Client: I have a nanobody design against a Chloroflexota nucleotidyl transferase of the AbiEii/AbiGii toxin family.

Target sequence: MTEDVLDYADFVLMVIDALSESDIPYLIGGSVATWAWGEPRATRDLDLIVEIPADAVENLSEALTKRDMPLPAEVIKDRIKDSRGDVPLNAIHEASGYKADLYLLRKGDAFRQKAFKRRVLVDLGPGLGELYLHTPEDLIVYKLLYYSISQQTKHIRDISSVVQTMGDELDMNYIQKWVAIKELGAIWNSVLQQIRSQG

Starting nanobody: QVQLQESGGGLEQPGGSLRLSCATSGVGFLILLEGWYRQAPGKQRELVATFFFNGSTRYADFVEGRFTISRDNAKNTVYLQMNGLRPEDTAVYYCHAITYDLVTLNTELYWGQGTQVTVSS

Modelled complex:
């Protein structure tokens, strides 16, 4: 296999290996987490929450760059200092164009801190193995938040698929608590009504 | 907005030389990576050479020391010096770049339109 053709699973593991080399804890959200709790769909992006200590920045930059995902240390440092808009760091794999979005764990983000502590190790099969993901509840809350910002209907479909797949296994009280705190009640109620009318 | 403009392709004899250029224009970004890919008819696009922000370089195995990638920072231009050309080097050569936008804080990947290199017997 040439470096010009990279399977998505190999890309995911390449990112995780770079984080592991730098001792950076992570969890995976977005579409990959939906594979565990709902209906899979194709994606070219990988969404992660990461905790980057200041003394790991140079190692992370080297680990990503040697894997053809250039990310200068000064760019990482600037983003650690500047929380403006919660914009993620991007690492793009040169040959494939696949993109990892690294969202920083920040002390002032109570929900992200909670979700990070709640992360779960899930076996995603032979190509990926065991990876740390959002719980289904935290995934739902994040997708509600992303929908409130972007209005992309894919988030609603993903939420509906997770609710229907997990059923009574979901901690609905936990979801409702964070939905209230984040003022996502209208969206959440709309999703629940839509699911009820289908069934 | 970033734009890549390739030049320097053409027809050459086996053993000859060509120098490809890729000028990058625009404002408000850092260049994280620049390089060259090629695509022959009916084949997949493949890496030729890469120039990283830290000055390091990478070459595909088939280059075998015949090509050299370099950057002129004053002209914001990356070059591919191609020596010892062979008929199998015939392809469209594409410049590409990964950039960091200083305003949006996003990383983006850009491709040029391609320049034809033909090596005849």
């Amino acid at each position: 296999m040439t470096e010009d053709v990279l399977d998505y699973a190999d890309f995911v593991l390449m990112v995780i290996d770079a984080l592991s080399e730098s001792d950076i804890p992570y969890l995976i959200g977005g579409s990959v987490a939906t594979w565990a709790w709902g209906e899979p769909r194709a994606t070219r992006d990988l969404d992660l929450i990461v905790e980057i200590p200041a003394d790991a920045v140079e190692n992370l930059s080297e680990a990503l760059t040697k894997r053809d995902m250039p990310l200068p240390a000064e760019v990482i440092k600037d983003r650690i200092k500047d929380s403006r808009g919660d914009v993620p760091l991007n690492a793009i794999h040169e040959a494939s164009g696949y993109k990892a979005d690294l969202y920083l764990l920040r002390k002032g983000d109570a929900f992200r801190q909670k979700a990070f502590k709640r992360r779960v190790l899930v076996d995603l099969g032979p190509g990926l193995g065991e990876l740390y993901l959002h719980t289904p509840e935290d995934l739902i809350v994040y997708k509600l938040l992303y929908y409130s910002i972007s209005q992309q209907t894919k988030h609603i479909r993903d939420i509906s698929s997770v609710v229907q797949t997990m059923g009574d296994e979901l901690d609905m009280n936990y979801i409702q608590k964070w939905v209230a705190i984040k003022e996502l009640g209208a969206i959440w109620n709309s999703v629940l009504q839509q699911i009820r009318s289908q069934g | 907005q970033v734009q890549l403009q390739e030049s320097g392709g053409g027809l050459e004899q086996p053993g000859g030389s060509l120098r490809l250029s890729c000028a990058t224009s625009g404002v408000g970004f850092l260049i994280l990576l620049e390089g060259w890919y090629r695509q022959a008819p009916g084949k997949q696009r493949e890496l030729v050479a890469t120039f990283f922000f830290n000055g390091s370089t990478r070459y595909a195995d088939f280059v075998e020391g015949r090509f050299t990638i370099s950057r002129d920072n004053a002209k914001n231009t990356v070059y591919l010096q191609m020596n010892g050309l062979r008929p199998e080097d015939t392809a469209v050569y594409y410049c590409h770049a990964i950039t960091y936008d200083l305003v949006t804080l996003n990383t983006e990947l850009y491709w040029g339109q391609g320049t034809q290199v033909t090596v005849s017997s």

How does it sit?

Consultant: Every structure here is a prediction, and the verdicts on binding are computed from those structures, not measured. Numbering is sequential along each chain, not by an antibody scheme.

The binder's Leu32 and Leu33 in CDR1, with Phe52 and Phe53 in CDR2, cover a patch around the target's Thr65, Pro70 and Pro72. Its Tyr37, Thr50, His96 and Ile98 gather around the target's Glu94, while Arg58 forms a salt bridge with the target's Asp68. CDR3 extends to the target's Val75, Arg79, Asn90 and Ile92.

Client: The first trial changes Asn106 to Gln. Would it outcompete the starting design?

Consultant: Yes, the prediction favors it, and it becomes the working design. In CDR3, Asn106 only brushes the target's Val87 and Asn90, and Gln also reaches Pro88. The extra methylene may bring the amide closer to polar partners there.

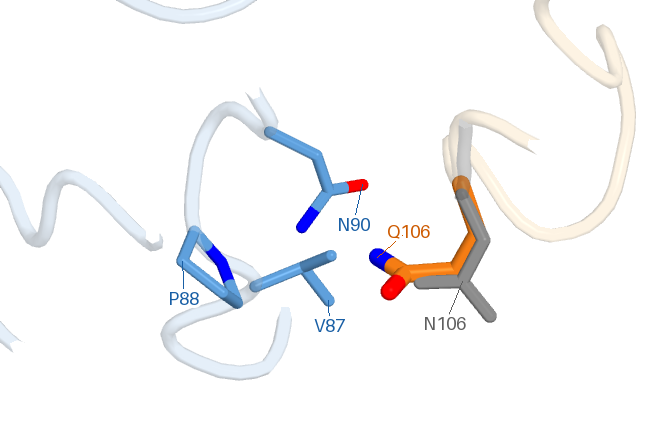
Asn106 to Gln beside the target's Val87, Pro88 and Asn90, with the old side chain gray, the new one orange and target residues blue. In every panel, a dashed line is a polar contact in that particular model; some don't hold up in repeat predictions, and the text doesn't count them.

Client: Would ordering Thr50 to Asn with Thr99 to Val give me a better binder?

Consultant: Yes, a better predicted binder, so both are carried forward. In CDR2, Asn50 hydrogen-bonds to the target's Glu94 as Thr did, and its amide is a natural donor for a carboxylate. Position 99 in CDR3 has no steady target contact either way. The contacts don't explain the gain, and neither mutation can take sole credit.

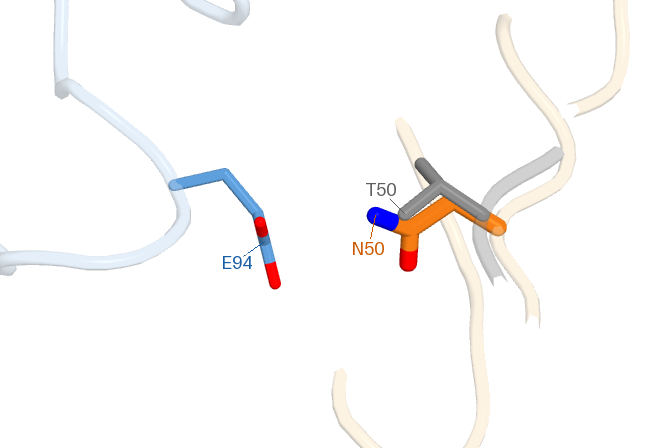
Thr50 to Asn beside the target's Glu94.

Client: Is Phe53 to Leu with Tyr100 to Trp an improvement on the working design?

Consultant: No, it is predicted to be a large step backward, with no reliable placement on the target. Phe53 had rested against the target's Thr65, Pro70, Leu71 and Pro72, and Tyr100 in CDR3 against its Val75. Shrinking one side chain and enlarging the other could disturb both sites, but this trial can't separate them.

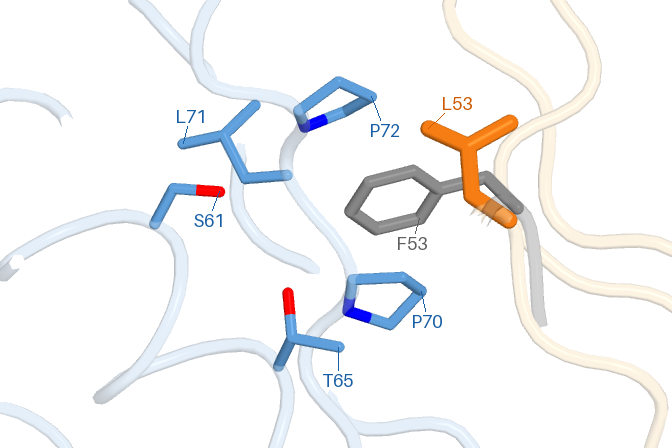
Phe53 to Leu, laid onto the earlier design's pose, with the target's Ser61, Thr65, Pro70, Leu71 and Pro72.

Client: Would Leu32 to Phe with Tyr100 to His outcompete the working design?

Consultant: Plausibly not; they look evenly matched in the model, so neither mutation is kept. Phe32 adds the target's Leu71 and Val75 to the two prolines Leu touched, and His100 still lies against Val75. However, the binder's Gln106 and Thr107 each lose a hydrogen bond to the target's Asn90, which may offset the wider packing.

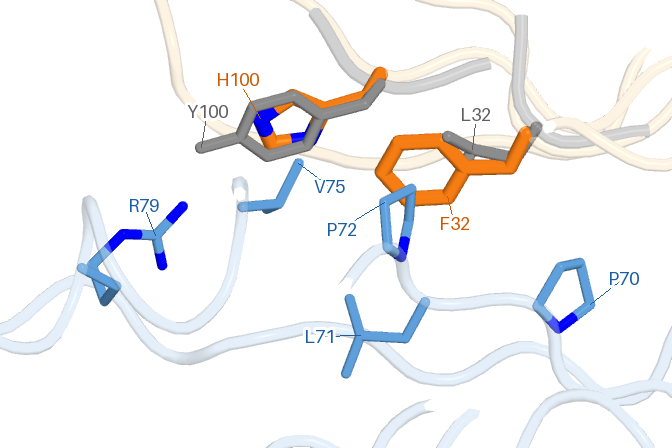
Leu32 to Phe and Tyr100 to His near the target's Pro70, Leu71, Pro72, Val75 and Arg79.

Client: What if I order Asn50 to Lys with Phe52 to Trp?

Consultant: Expect a worse binder. Lys50 replaces the hydrogen bond to the target's Glu94 with salt bridges to both Glu94 and Asp68, and Trp52 meets its Thr65 as Phe did. Meanwhile, the binder's Thr107 loses its bond to the backbone of the target's Asn90. The charges match, but perhaps the larger side chains shift the fit.

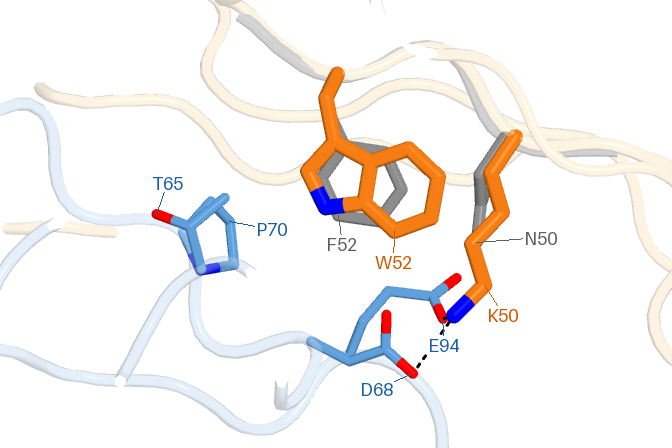
Asn50 to Lys and Phe52 to Trp near the target's Thr65, Asp68, Pro70 and Glu94.

Client: Does Glu108 to Ser with Leu109 to Asp improve things?

Consultant: No, the model ranks it far lower. Both CDR3 positions just graze the target's Ile92 before and after, so contacts don't account for it. Putting a charge in place of Leu might unsettle the loop, though losing Glu108 could matter too.

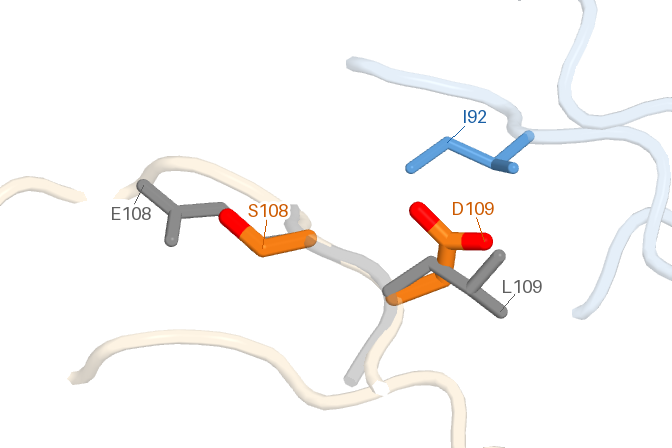
Glu108 to Ser and Leu109 to Asp beside the target's Ile92.

Client: Would Phe53 to Leu on its own outcompete the working design?

Consultant: No, it is predicted to lose badly. Of the target's Thr65, Pro70, Leu71 and Pro72, Leu keeps only Pro72. The binder's Ile98 also leaves the target's Ile92, and its Tyr37 loses a hydrogen bond to the target's Glu94, although Arg58 gains a salt bridge there. I infer that this patch needs a broad aromatic face, which stacks well against prolines. This mutation could alone explain its earlier pairing's result.

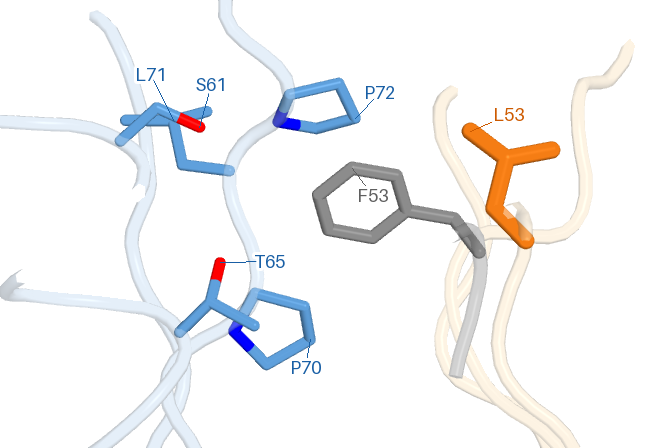
Phe53 to Leu with the target's Ser61, Thr65, Pro70, Leu71 and Pro72.

Client: Would ordering Leu32 to Met with Thr104 to Tyr get me a better binder?

Consultant: No, a much worse one by prediction. Met32 keeps the target's two prolines and adds Leu71, while Tyr104 in CDR3 loses Thr's faint touch on the target's Val87. The binder's Phe52 gains the target's Asp68, but Ile98 comes off the target's Ile92 and Gln106 loses its bond to Asn90. CDR3 seems less well seated, and either mutation could be responsible.

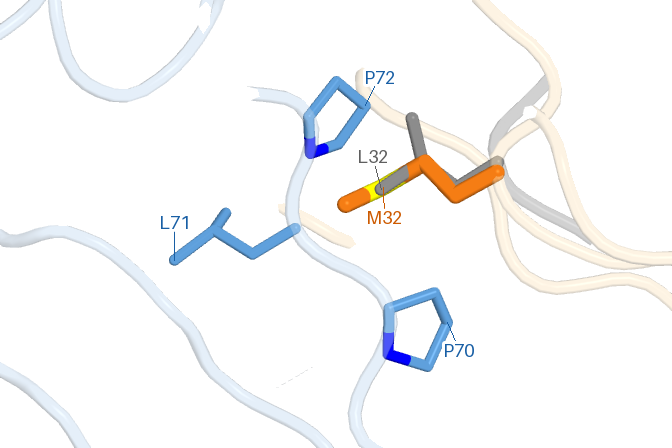
Leu32 to Met beside the target's Pro70, Leu71 and Pro72.

Client: Is Ile98 to Thr with Leu109 to Phe an improvement?

Consultant: No, a predicted step backward. Ile98 nestles among the target's Pro70, Ile92 and Glu94, whereas the smaller, polar Thr only skims Glu94. Phe109 now presses on the target's Ile92 and Glu94, the binder's Phe52 shifts its contacts, and hydrogen bonds to the target's Asn90 are reshuffled. The new ring may not make up for a lost central hydrophobic contact.

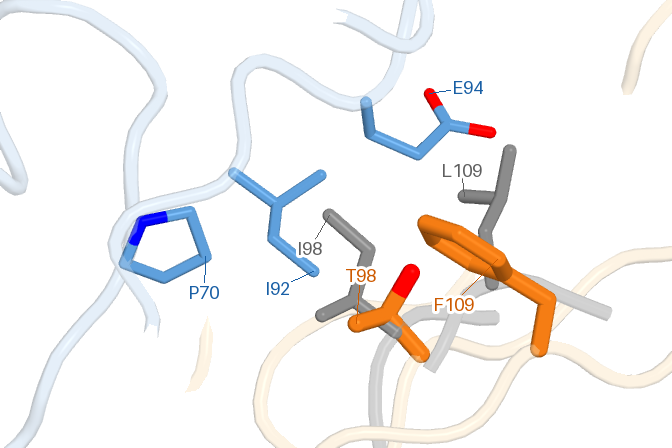
Ile98 to Thr and Leu109 to Phe near the target's Pro70, Ile92 and Glu94.

Client: Would Leu33 to Phe with Tyr100 to Arg outcompete the working design?

Consultant: No, it is expected to fall far behind, and the model finds no trustworthy pose. Leu33 had fitted against the target's Pro70 and Glu94, and Tyr100 against its Val75. Phe might crowd the first site, or Arg might be repelled by the target's nearby Arg79, but both ideas are conjecture.

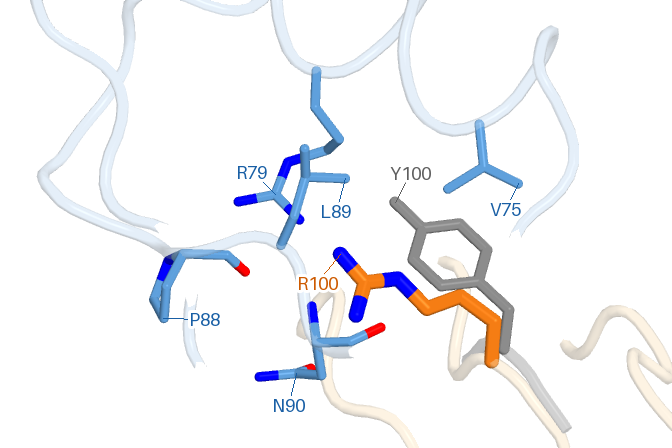
Tyr100 to Arg, laid onto the earlier design's pose, with the target's Val75, Arg79, Pro88, Leu89 and Asn90.

Client: Should I order Phe53 to Tyr for a better binder?

Consultant: No, it is predicted to be equivalent, so Phe stays. Tyr preserves the ring's packing and adds hydrogen bonds to the target's Ser61 and Thr65, while the binder's Phe52 picks up the target's Asp68. Taken with the Leu result, this suggests the ring is what matters. The new bonds may only repay the cost of taking a hydroxyl out of water.

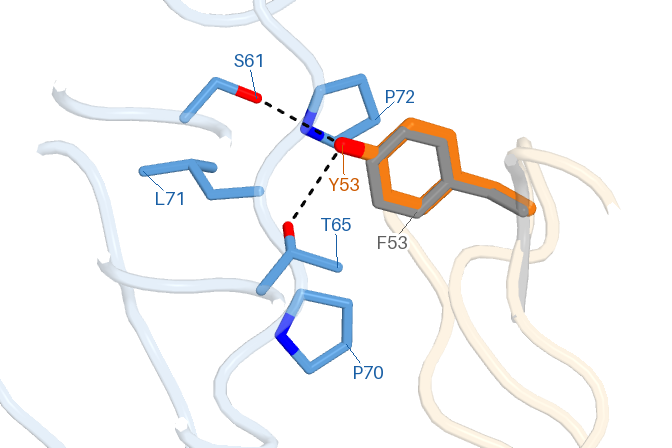
Phe53 to Tyr with the target's Ser61, Thr65, Pro70, Leu71 and Pro72.

Client: Does Tyr100 to Leu with Thr107 to Tyr improve on the working design?

Consultant: No, it is a large predicted setback, with no dependable binding pose. Besides Tyr100's contact with the target's Val75, it puts at risk Thr107's hydrogen bonds to the target's Asn90 and its packing on Ile92. A bulky ring may not fit so close to that strand, though the change at 100 could equally be responsible.

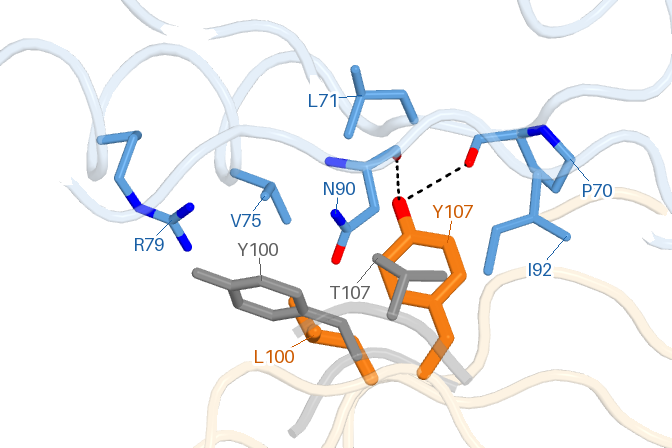
Tyr100 to Leu and Thr107 to Tyr near the target's Pro70, Leu71, Val75, Arg79, Asn90 and Ile92.

Client: Would Thr104 to Ile with Thr107 to Ile win out?

Consultant: Plausibly not; the prediction is a draw, and neither is kept. Position 104 still grazes the target's Val87. Ile107 keeps the packing and its own backbone bond to the target's Asn90, but lacks the hydroxyl for Thr's second bond. The binder's Ile98 and Gln106 lose contacts with that strand, while Tyr100 gains the target's Asp78 and Arg79, perhaps balancing things.

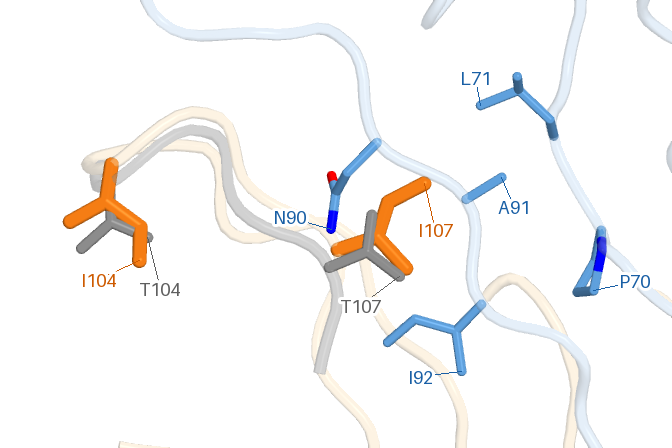
Thr104 to Ile and Thr107 to Ile near the target's Pro70, Leu71, Asn90, Ala91 and Ile92.

Client: Would ordering Leu109 to Gly give me a better binder?

Consultant: No, a worse one in the model. Either residue makes only glancing contact with the target's Ile92, yet with Gly the binder's Ile98 loses Ile92 and Thr107 loses its bond to the backbone of the target's Asn90. Leu may support CDR3's shape. The variants containing Asp or Phe here also fell, though each carried another mutation.

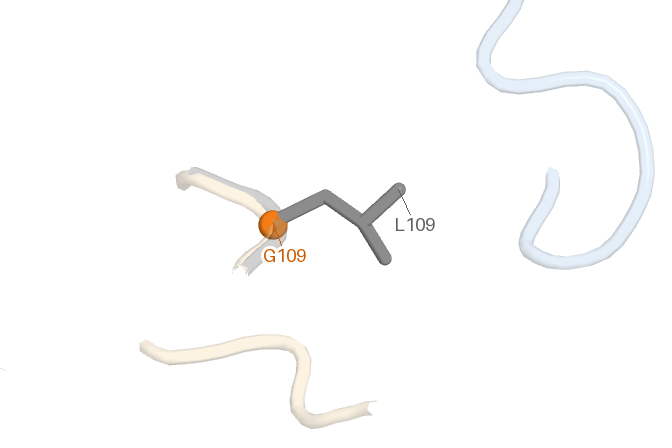
Leu109 to Gly, with no target residue close enough to be drawn.

Client: Is Leu30 to Lys with Thr107 to Ser an improvement?

Consultant: Yes, a predicted improvement, and both join the working design. In CDR1, Leu30 hardly reaches the target's Val75, whereas Lys forms a salt bridge with its Glu74. Ser107 keeps its own backbone bond to the target's Asn90 but gives up the second bond and the packing on Ile92. The binder's Tyr37 also stops packing against the target's Glu94. The new charge pair is a plausible source of the gain, but it isn't tested alone.

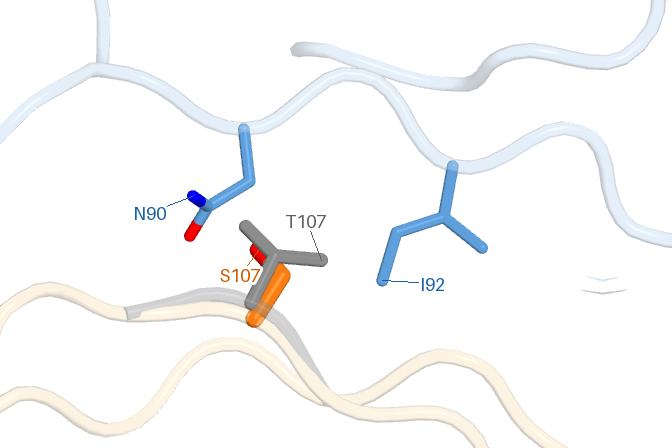
Thr107 to Ser beside the target's Asn90 and Ile92.

Client: Would Leu32 to Pro outcompete that design?

Consultant: No, it is predicted to lose heavily. Pro still meets the target's Pro70 and Pro72, so the contacts offer no explanation. Proline restricts the backbone and lacks an amide hydrogen, which may distort CDR1.

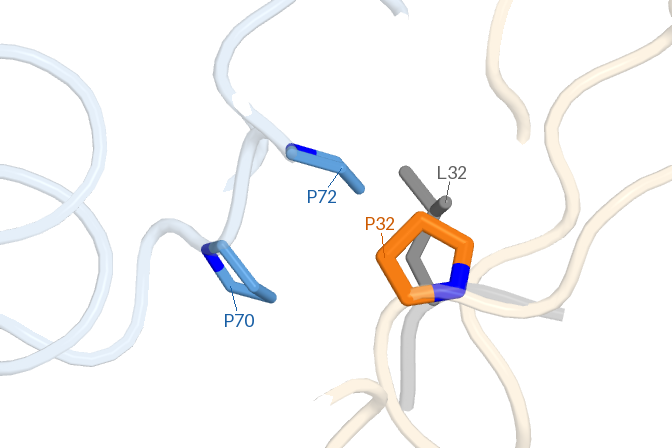
Leu32 to Pro beside the target's Pro70 and Pro72.

Client: So which design is best overall?

Consultant: The one carrying Leu30 to Lys, Thr50 to Asn, Thr99 to Val, Asn106 to Gln and Thr107 to Ser. It is predicted to bind far better than the start, with a confidently modelled interface.

Its sequence: QVQLQESGGGLEQPGGSLRLSCATSGVGFKILLEGWYRQAPGKQRELVANFFFNGSTRYADFVEGRFTISRDNAKNTVYLQMNGLRPEDTAVYYCHAIVYDLVTLQSELYWGQGTQVTVSS

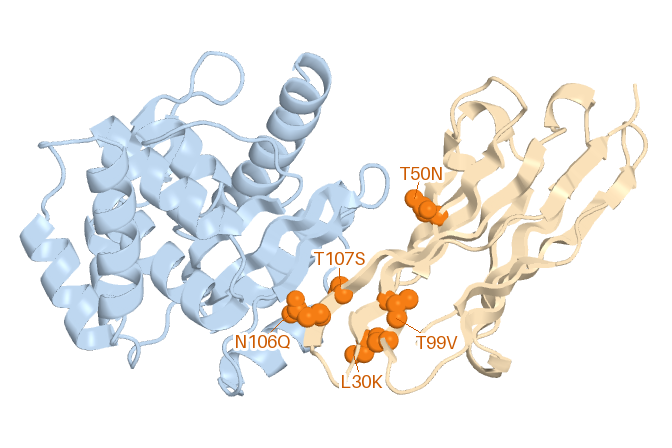
The whole final complex, with the target pale blue, the binder pale orange and the side chains that differ from the start as orange spheres.

Client: What does this target want from a binder?

Consultant: The predictions favor hydrophobic cover over the target's Pro70 and Pro72. The clearest need is an aromatic ring, Phe or Tyr, at binder position 53, with Leu32, Leu33, Phe52 and Ile98 packing alongside.

Around that patch, the favored design offers polar partners: Lys30 for the target's Glu74, Arg58 for its Asp68, and Tyr37 and Asn50 for its Glu94. In CDR3, Tyr100 and the backbone of Leu105 engage the target's Arg79, while Gln106 and the backbone of a compact residue at 107 bond to its Asn90.

The predictions argue against Leu at 53, Pro at 32 and Gly at 109. More tentatively, since the evidence comes from paired mutations, they discourage Thr at 98, Asp at 109 and extra bulk at 33, 50, 52 or 107. Added contacts often bring no predicted gain when CDR3 loses part of its hold on the target's Asn90 and Ile92.